# Mutating an antibody against the Trp repressor

The target is the Trp repressor from Spirochaeta thermophila: MGKNDVRNYYNELVEAIASVDDPEKLARFFDELFTPAERARFALRWELMVLLAHGYTQREVADRLGVSLCKVTRGAKILKNPSSVTWELLERMEEAHAKKNPAQ

The starting antibody Fv, with each chain numbered sequentially: VH: QVQLQQSGPEVVKPGASVKMSCKASGYILSRYAMHWVRQKPGQGLDWIGYIFPQVDMVDYDEKFKGKATLTSDTSTSTAYMELSSLRSEDTAVYYCARALSRFRPLGAFEYWGQGTLVTVSS VL: DIVMTQSPDSLAVSLGERVTMNCKSSQSLYTSVLKRSSLAWYQQKPGQSPKLLIYWASTRASGVPDRFSGSGSGTDFTLTISSVQAEDVAVYYCQQGYSYPTFGGGTKLEIK

In silico complex, binder last:
Amino acid sequence: MGKNDVRNYYNELVEAIASVDDPEKLARFFDELFTPAERARFALRWELMVLLAHGYTQREVADRLGVSLCKVTRGAKILKNPSSVTWELLERMEEAHAKKNPAQ
Amino acid sequence: QVQLQQSGPEVVKPGASVKMSCKASGYILSRYAMHWVRQKPGQGLDWIGYIFPQVDMVDYDEKFKGKATLTSDTSTSTAYMELSSLRSEDTAVYYCARALSRFRPLGAFEYWGQGTLVTVSS
Amino acid sequence: DIVMTQSPDSLAVSLGERVTMNCKSSQSLYTSVLKRSSLAWYQQKPGQSPKLLIYWASTRASGVPDRFSGSGSGTDFTLTISSVQAEDVAVYYCQQGYSYPTFGGGTKLEIK
Repeated sequence: MGKNDVRNYYNELVEAIASVDDPEKLARFFDELFTPAERARFALRWELMVLLAHGYTQREVADRLGVSLCKVTRGAKILKNPSSVTWELLERMEEAHAKKNPAQ
Repeated sequence: QVQLQQSGPEVVKPGASVKMSCKASGYILSRYAMHWVRQKPGQGLDWIGYIFPQVDMVDYDEKFKGKATLTSDTSTSTAYMELSSLRSEDTAVYYCARALSRFRPLGAFEYWGQGTLVTVSS
Repeated sequence: DIVMTQSPDSLAVSLGERVTMNCKSSQSLYTSVLKRSSLAWYQQKPGQSPKLLIYWASTRASGVPDRFSGSGSGTDFTLTISSVQAEDVAVYYCQQGYSYPTFGGGTKLEIK
């Protein structure tokens, strides 16, 4: 499979994911397509980004998650771009958490 | 009761540097991006740059790279801006302003300091 | 850089009148993930620092009177003061936060 074929299927997968607005259906799709190990790696990558955005040091994140510093450094580089889509997603999810757990 | 208290006015000669402060109270300084904005006499607002200590970020508008240096000291809840190689055109009021968002560094500015007047005269 | 253009440059109105001022960006400020336009309005009274009035194009900041409202999306935005009061004498600035921030040139509001 050539590099262009992989890129075409990656783009198609992104379009398929974007067409699903029901989180339960999307979760079922991820369960069907990806192994538990693959899903755990996705979850760790997201948790890595959440911890970095909350101000944990790169070493703290690596130690807490048991991941290489290389992966953490790559994540930190994403946040150095203030226009990154990841920043927008992090803010959206924090707003969602605040609505479910209001200060009382 | 978020407050941003800026240092007092400065009068300096051309070629000098000045370092001003912005002391934050009522919130944790590192959790929000702090922006800096220039206003020349009788003119509008120019964005200078921001510092976001929580994620160790500093960035500048292109025209202020090499002119402005942003730092912070979390232990004293104080953000700093140093302006170098000052010219008469740099005479302005300089504001610090805290980002609205707790995470995203860009967006609106919710709280503003009172401004620091820098006068560059020969 | 995203250019922000405000109009008019100045207004003079009577107390109690409705005021509308405009802000136009050189490109869309709409963020599809947050489903909001990253546009803010500030009031700067003589001798004072700017004060946030409106963010996300139409959300009023805390403590801002109901007479201030914002509208628009994408590239065209409006600040409205429904019944102007004496304390509203100020310069009003729009600002985009979609990318590295830029400000409009301001609209000066005066009372006749």

Every structure here is predicted, and each verdict on binding is computed from the modelled interface rather than measured.

## Heavy Asp56Ser/Leu106Val and light Arg36Lys

Heavy Asp56 hydrogen-bonds through its backbone to target Lys80, heavy Leu106 rests on target Pro82, and light Arg36 forms a salt bridge with target Glu95. Under these mutations, predicted affinity holds steady.

Heavy Val106 still reaches Pro82, while the other two positions lose their contacts. New light-chain contacts with target Glu88 may compensate. The starting design stays.

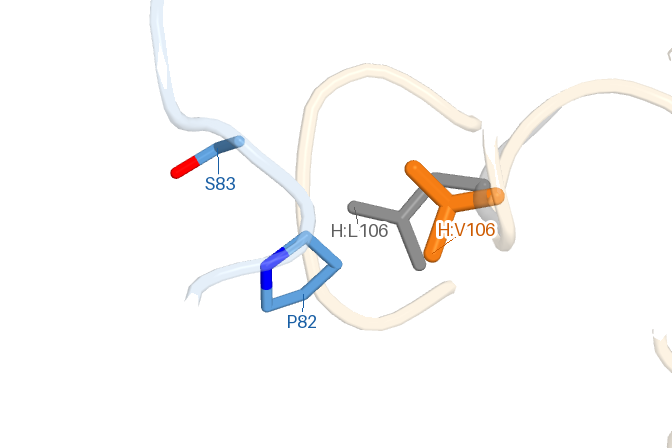
Heavy Leu106Val beside target Pro82 and Ser83, with the old side chain gray, the new one orange and the target residues blue. Each close-up shows one of several predicted models, with close polar atoms joined by dashes; the description keeps to bonds found in a majority of the models.

## Heavy Val58Ile

Heavy Val58 has no stable contact with the target. With isoleucine here, the binder is expected to track the best design so far closely.

Isoleucine makes no stable contact either, so its extra carbon probably matters little. The mutation is left behind.

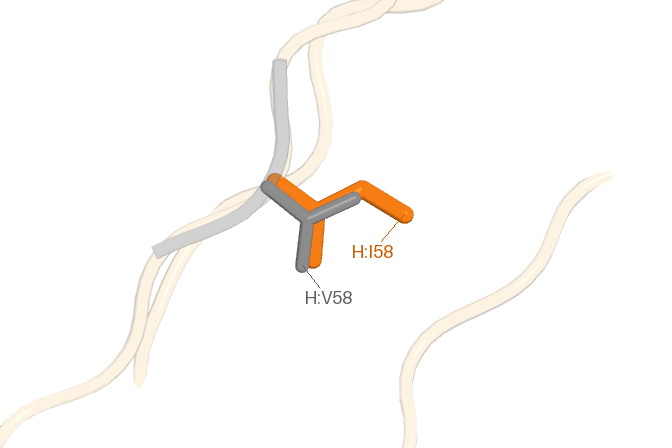
Heavy Val58Ile, with no target residue near enough to draw.

## Heavy Met57Trp/Arg104Lys and light Arg36Lys

Heavy Met57 lies against target Leu79, Lys80 and Pro82. Heavy Arg104 touches target Trp87 and Glu88 and pairs with Glu91, while light Arg36 pairs with target Glu95. With these replacements, predicted binding suffers badly.

No reliable bound arrangement emerges. Tryptophan may be too bulky, or the lysines too short for the salt bridges, but this trial cannot separate the causes.

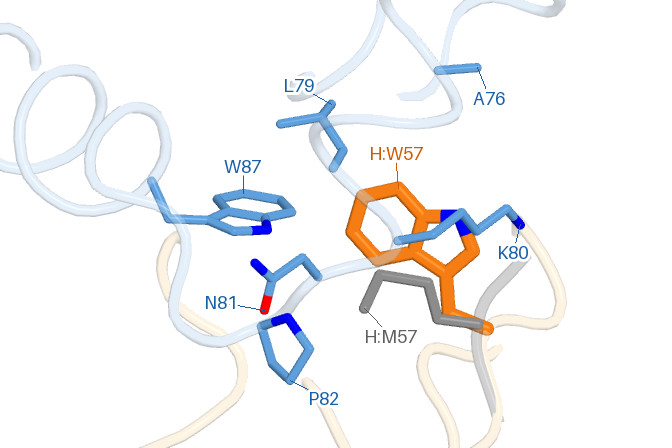
Heavy Met57Trp laid onto the earlier design's pose, near target Leu79, Lys80, Pro82 and Trp87.

## Heavy Val55Phe

Heavy Val55 sits against target Ala53 and Trp87, and its backbone hydrogen-bonds to target Lys80. Val55Phe is a large loss for predicted binding.

The antibody can no longer be placed with confidence. A plausible reason is that the ring is hard to accommodate without disturbing neighboring contacts.

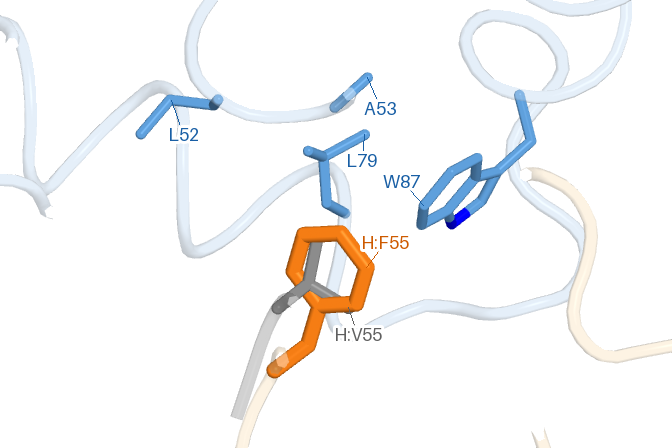
Heavy Val55Phe among target Leu52, Ala53, Leu79 and Trp87.

## Heavy Leu106Tyr

Heavy Leu106 makes a nonpolar contact with target Pro82. Against the best design so far, the Leu106Tyr variant loses heavily on predicted affinity.

Its position on the target is uncertain. Since valine is tolerated in the first trial, tyrosine may be too large or too polar for this spot.

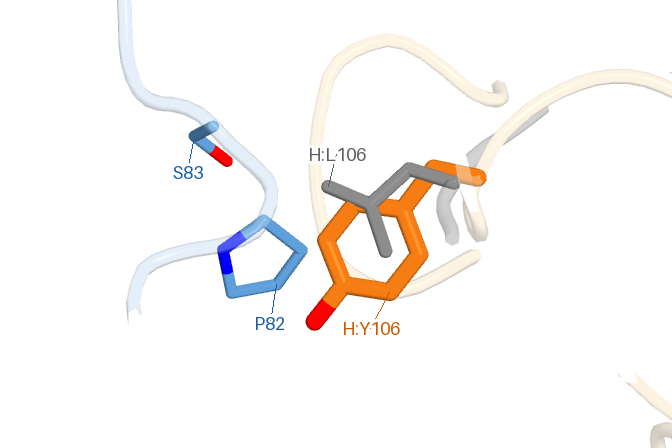
Heavy Leu106Tyr beside target Pro82 and Ser83.

## Heavy Arg104His and light Thr31Ser/Val33Ile

Heavy Arg104 lies across target Trp87, Glu88 and Glu91, and light Thr31 only grazes Glu88. Light Val33 touches target Glu88 and Leu89, with a backbone hydrogen bond to Arg92. Under these three mutations, modelled affinity goes up, and all are carried forward.

Heavy His104 keeps the packing without the Glu91 salt bridge. Light Ser31 hydrogen-bonds to target Glu88, and light Ile33 adds packing against target Arg92. A closer light-chain fit may explain the gain, though no mutation is tested alone.

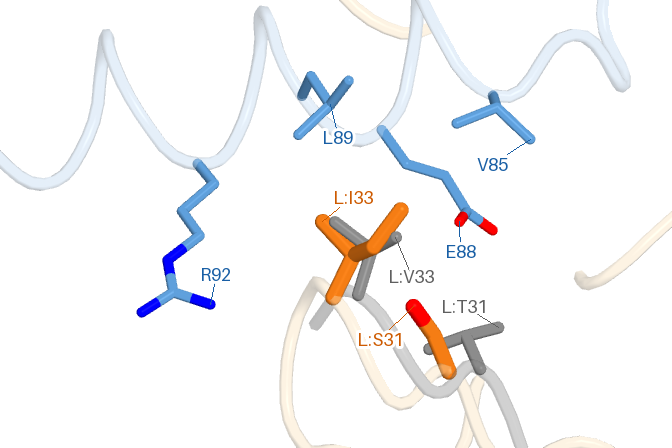
Light Val33Ile and Thr31Ser with target Val85, Glu88, Leu89 and Arg92.

## Light Tyr98Leu

Light Tyr98 just brushes target Ser83 and Glu88. With leucine in its place, the binder is predicted to keep pace with the best design so far.

Leucine skims the same residues, suggesting that the ring contributes little. Tyrosine stays.

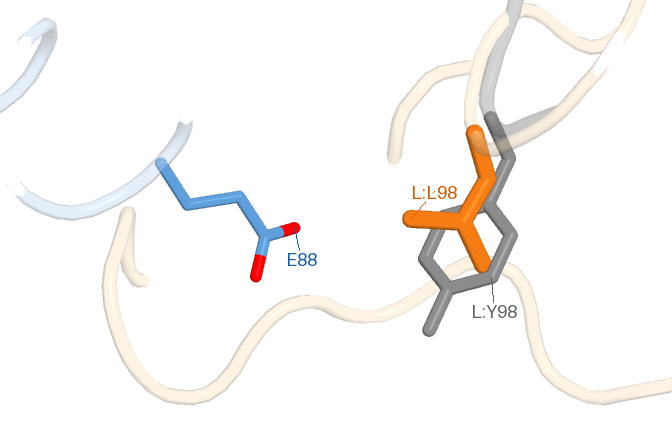
Light Tyr98Leu near target Glu88.

## Heavy His104Arg and light Lys35Gly/Ser99Tyr

Heavy His104 contacts target Trp87, Glu88 and Glu91. Light Lys35 sits near the like charge of target Arg92, and light Ser99 scarcely reaches target Ser83. With all three replaced, computed binding is essentially unaffected.

Arginine restores the Glu91 salt bridge, glycine removes the like charge, and tyrosine settles against Ser83. These apparently favorable changes do not explain the tie, and none is kept.

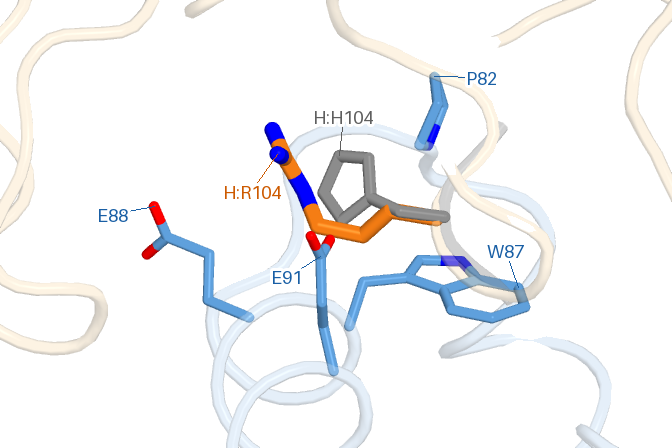
Heavy His104Arg with target Pro82, Trp87, Glu88 and Glu91.

## Heavy Leu106Lys and light Ile33Ser/Tyr98Gln

Heavy Leu106 meets target Pro82, light Ile33 spans target Glu88, Leu89 and Arg92, and light Tyr98 grazes target Ser83 and Glu88. This combination is a large loss for modelled binding.

No dependable complex is predicted. Putting a charge against proline and shrinking isoleucine to a polar side chain could both cost nonpolar packing, although the blame cannot be divided.

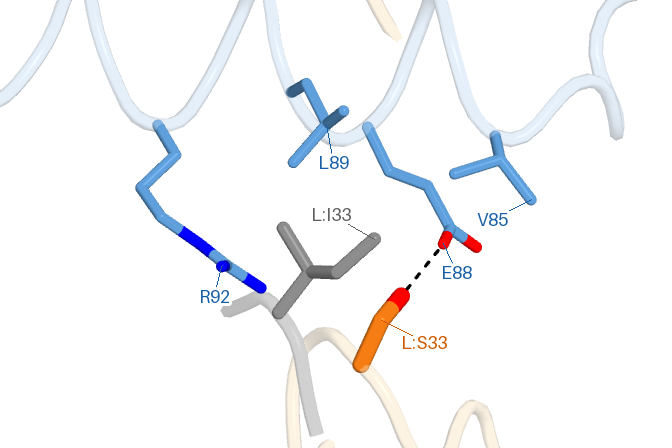
Light Ile33Ser with target Val85, Glu88, Leu89 and Arg92.

## Light Ser31Asn/Leu34Ala/Arg36Pro

Light Ser31 hydrogen-bonds to target Glu88, light Leu34 lies along target Glu88, Glu91 and Arg92, and light Arg36 now pairs with both target Glu91 and Glu95. Against the best design so far, this variant loses on predicted affinity by a wide margin.

Its contacts cannot be read reliably. Alanine offers less packing surface, and proline removes a positive charge and may distort the loop, so several interactions probably weaken together.

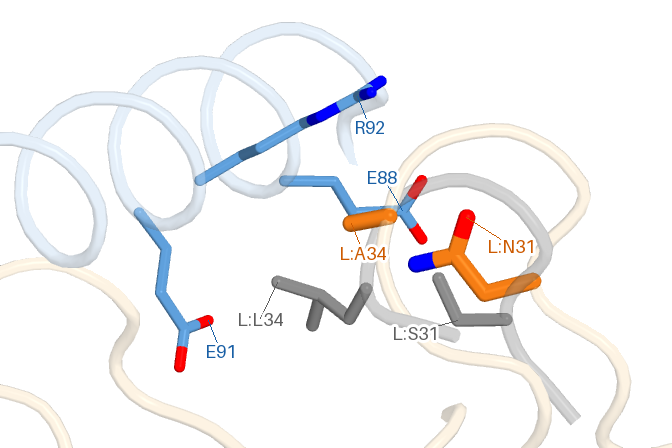
Light Leu34Ala and Ser31Asn near target Glu88, Glu91 and Arg92.

## Heavy Gln54Tyr and light Leu34His/Trp56His

Heavy Gln54 hydrogen-bonds to the backbone of target Ala53 and touches target His54 and Gly55. Light Leu34 contacts target Glu88, Glu91 and Arg92, while light Trp56 brushes target Glu95. Under these mutations, computed affinity drops sharply.

Heavy Tyr54 bonds to the target His54 backbone instead, and light His56 has no stable contact. Light His34 leaves Glu88 and hydrogen-bonds to Glu91, which loses its salt bridge with light Arg36. That exchange may be costly, but the contacts only partly explain so large a drop.

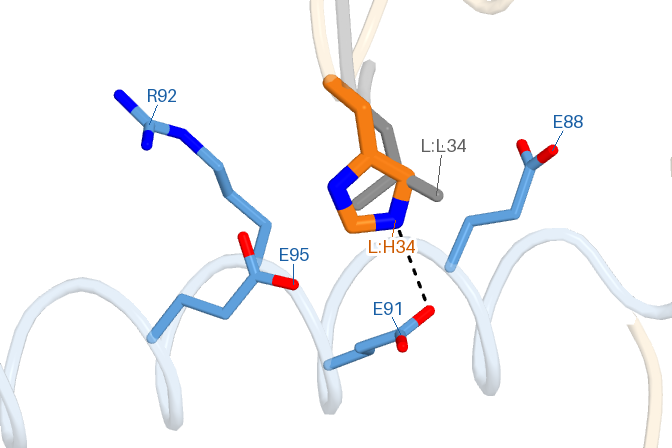
Light Leu34His with target Glu88, Glu91, Arg92 and Glu95.

## Heavy Gln54Asn

Heavy Gln54 reaches target Ala53, His54 and Gly55. As long as asparagine replaces it, the binder is expected to underperform the best design so far.

The hydrogen bond to Ala53 and the Gly55 contact survive, but packing against target His54 disappears. Asparagine carries the same amide on a side chain one carbon shorter, so reach seems to matter.

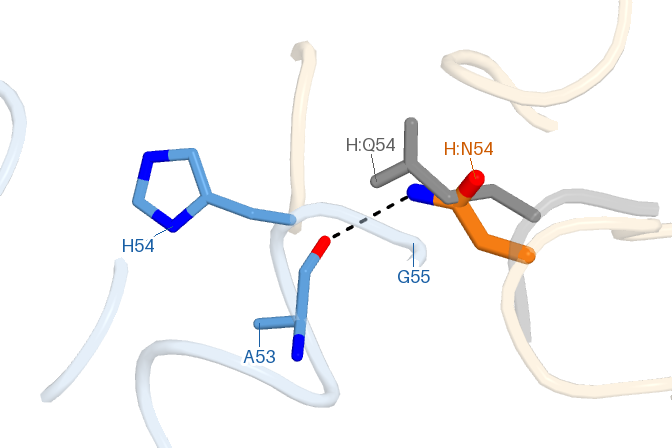
Heavy Gln54Asn beside target Ala53, His54 and Gly55.

## Heavy Val55Phe/Phe103Tyr/His104Arg

Heavy Val55 touches target Trp87, heavy Phe103 meets target Ala53, His54 and Glu94, and heavy His104 covers target Trp87, Glu88 and Glu91. With this trio of mutations, predicted binding suffers.

Heavy Phe55 adds contacts with target Ala53 and Lys80, tyrosine hydrogen-bonds to Glu94, and arginine pairs with Glu91. However, heavy Phe52 loses target Trp87, and heavy Gln54 loses its hydrogen bond. Given its result alone, Val55Phe may be disturbing these neighbors.

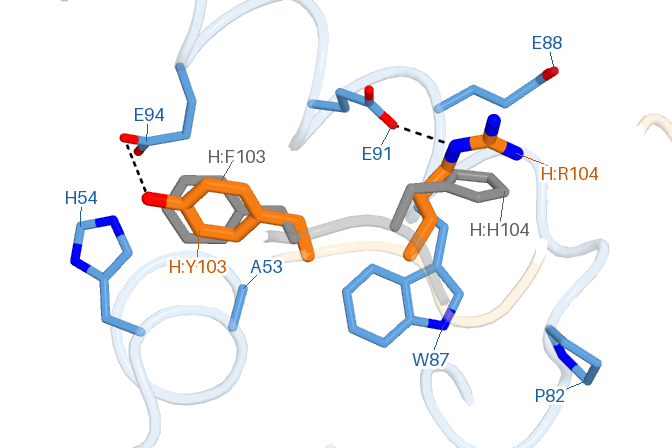
Heavy Phe103Tyr and His104Arg with target Ala53, His54, Trp87, Glu88, Glu91 and Glu94.

## Heavy Ala108Thr

Heavy Ala108 makes no lasting contact with the target. Ala108Thr is a gain for predicted binding and is carried forward.

Threonine also stays off the target, but heavy Arg102 gains a salt bridge with target Glu94. The effect is probably indirect, perhaps through the shape of CDR-H3, the loop that holds both antibody residues.

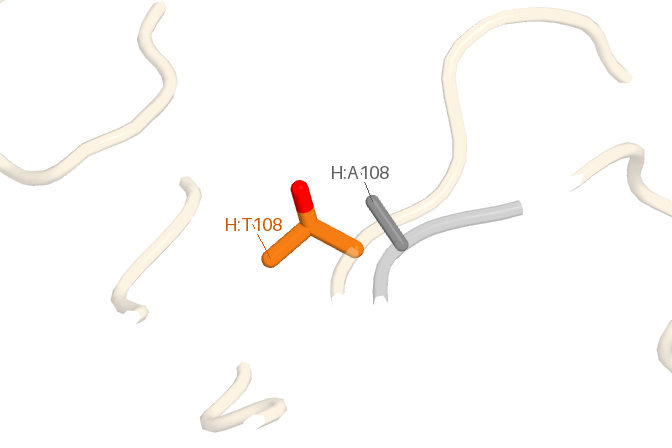
Heavy Ala108Thr, with no target residue close enough to show.

## Heavy Tyr50Leu/Pro53Thr and light Tyr98Leu

Heavy Tyr50 rests on target Pro82, while heavy Pro53 and light Tyr98 have no consistent target contact. Against the best design so far, this variant wins on predicted affinity, and all three mutations stay.

Heavy Leu50 keeps the Pro82 contact, and the other two positions remain off the target. Heavy Asp59 now reaches Pro82 and light Leu34 meets target Glu88, while some heavy-chain contacts with target Ala53, Leu79 and Lys80 fade. Removing proline may let CDR-H2 settle differently, but its share is not isolated.

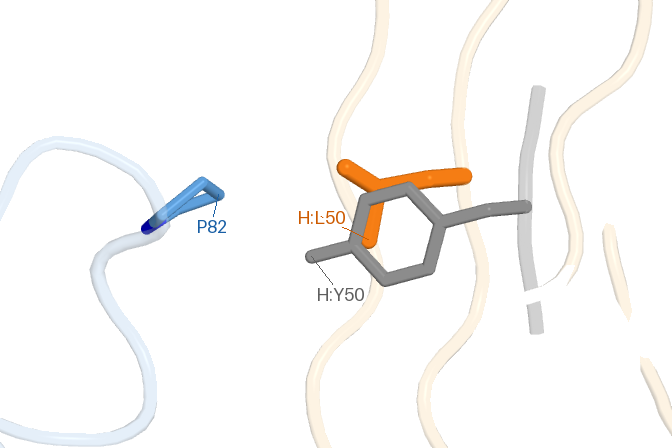
Heavy Tyr50Leu beside target Pro82.

## The resulting design

The best design overall carries heavy Tyr50Leu/Pro53Thr/Arg104His/Ala108Thr and light Thr31Ser/Val33Ile/Tyr98Leu. It is predicted to bind far better than the start, with moderate confidence in the modelled interface.

Its sequence: VH: QVQLQQSGPEVVKPGASVKMSCKASGYILSRYAMHWVRQKPGQGLDWIGLIFTQVDMVDYDEKFKGKATLTSDTSTSTAYMELSSLRSEDTAVYYCARALSRFHPLGTFEYWGQGTLVTVSS VL: DIVMTQSPDSLAVSLGERVTMNCKSSQSLYSSILKRSSLAWYQQKPGQSPKLLIYWASTRASGVPDRFSGSGSGTDFTLTISSVQAEDVAVYYCQQGLSYPTFGGGTKLEIK

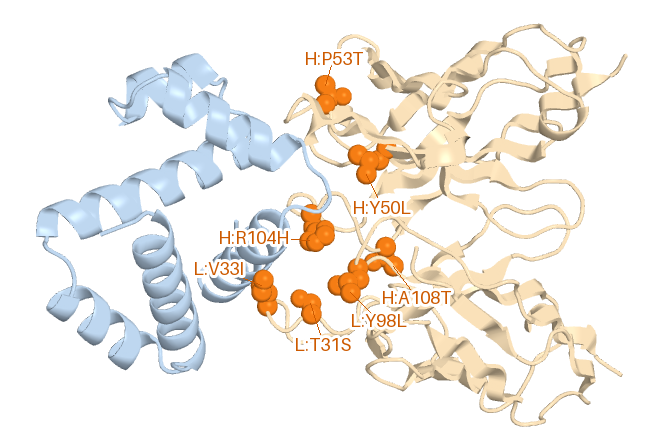
The final complex, with the target pale blue, the antibody pale orange and side chains that differ from the start as orange spheres.

## What this target wants

Around target Pro82 and Trp87, the predictions favor nonpolar side chains of modest size: heavy Leu50, Val55, Met57, Pro105 and Leu106, alongside the ring of heavy Phe52. At target Ala53 and His54, they favor the long amide of heavy Gln54, with heavy Phe103 packing nearby. Heavy position 104 accepts histidine or arginine.

Along the target helix from Glu88 to Glu95, they favor a small hydrogen-bond donor at light 31, branched nonpolar residues at light 33 and 34, and arginine at light 36, although one variant with lysine there ties. Away from the contact surface, they favor threonine at heavy 108.

They argue against aromatic bulk at heavy 55 and 106 and a shorter amide at heavy 54. From combined mutations only, they also discourage a charge at heavy 106 and smaller or polar residues at light 33 and 34. Extra hydrogen bonds and salt bridges do not reliably raise predicted affinity, especially when they displace existing contacts.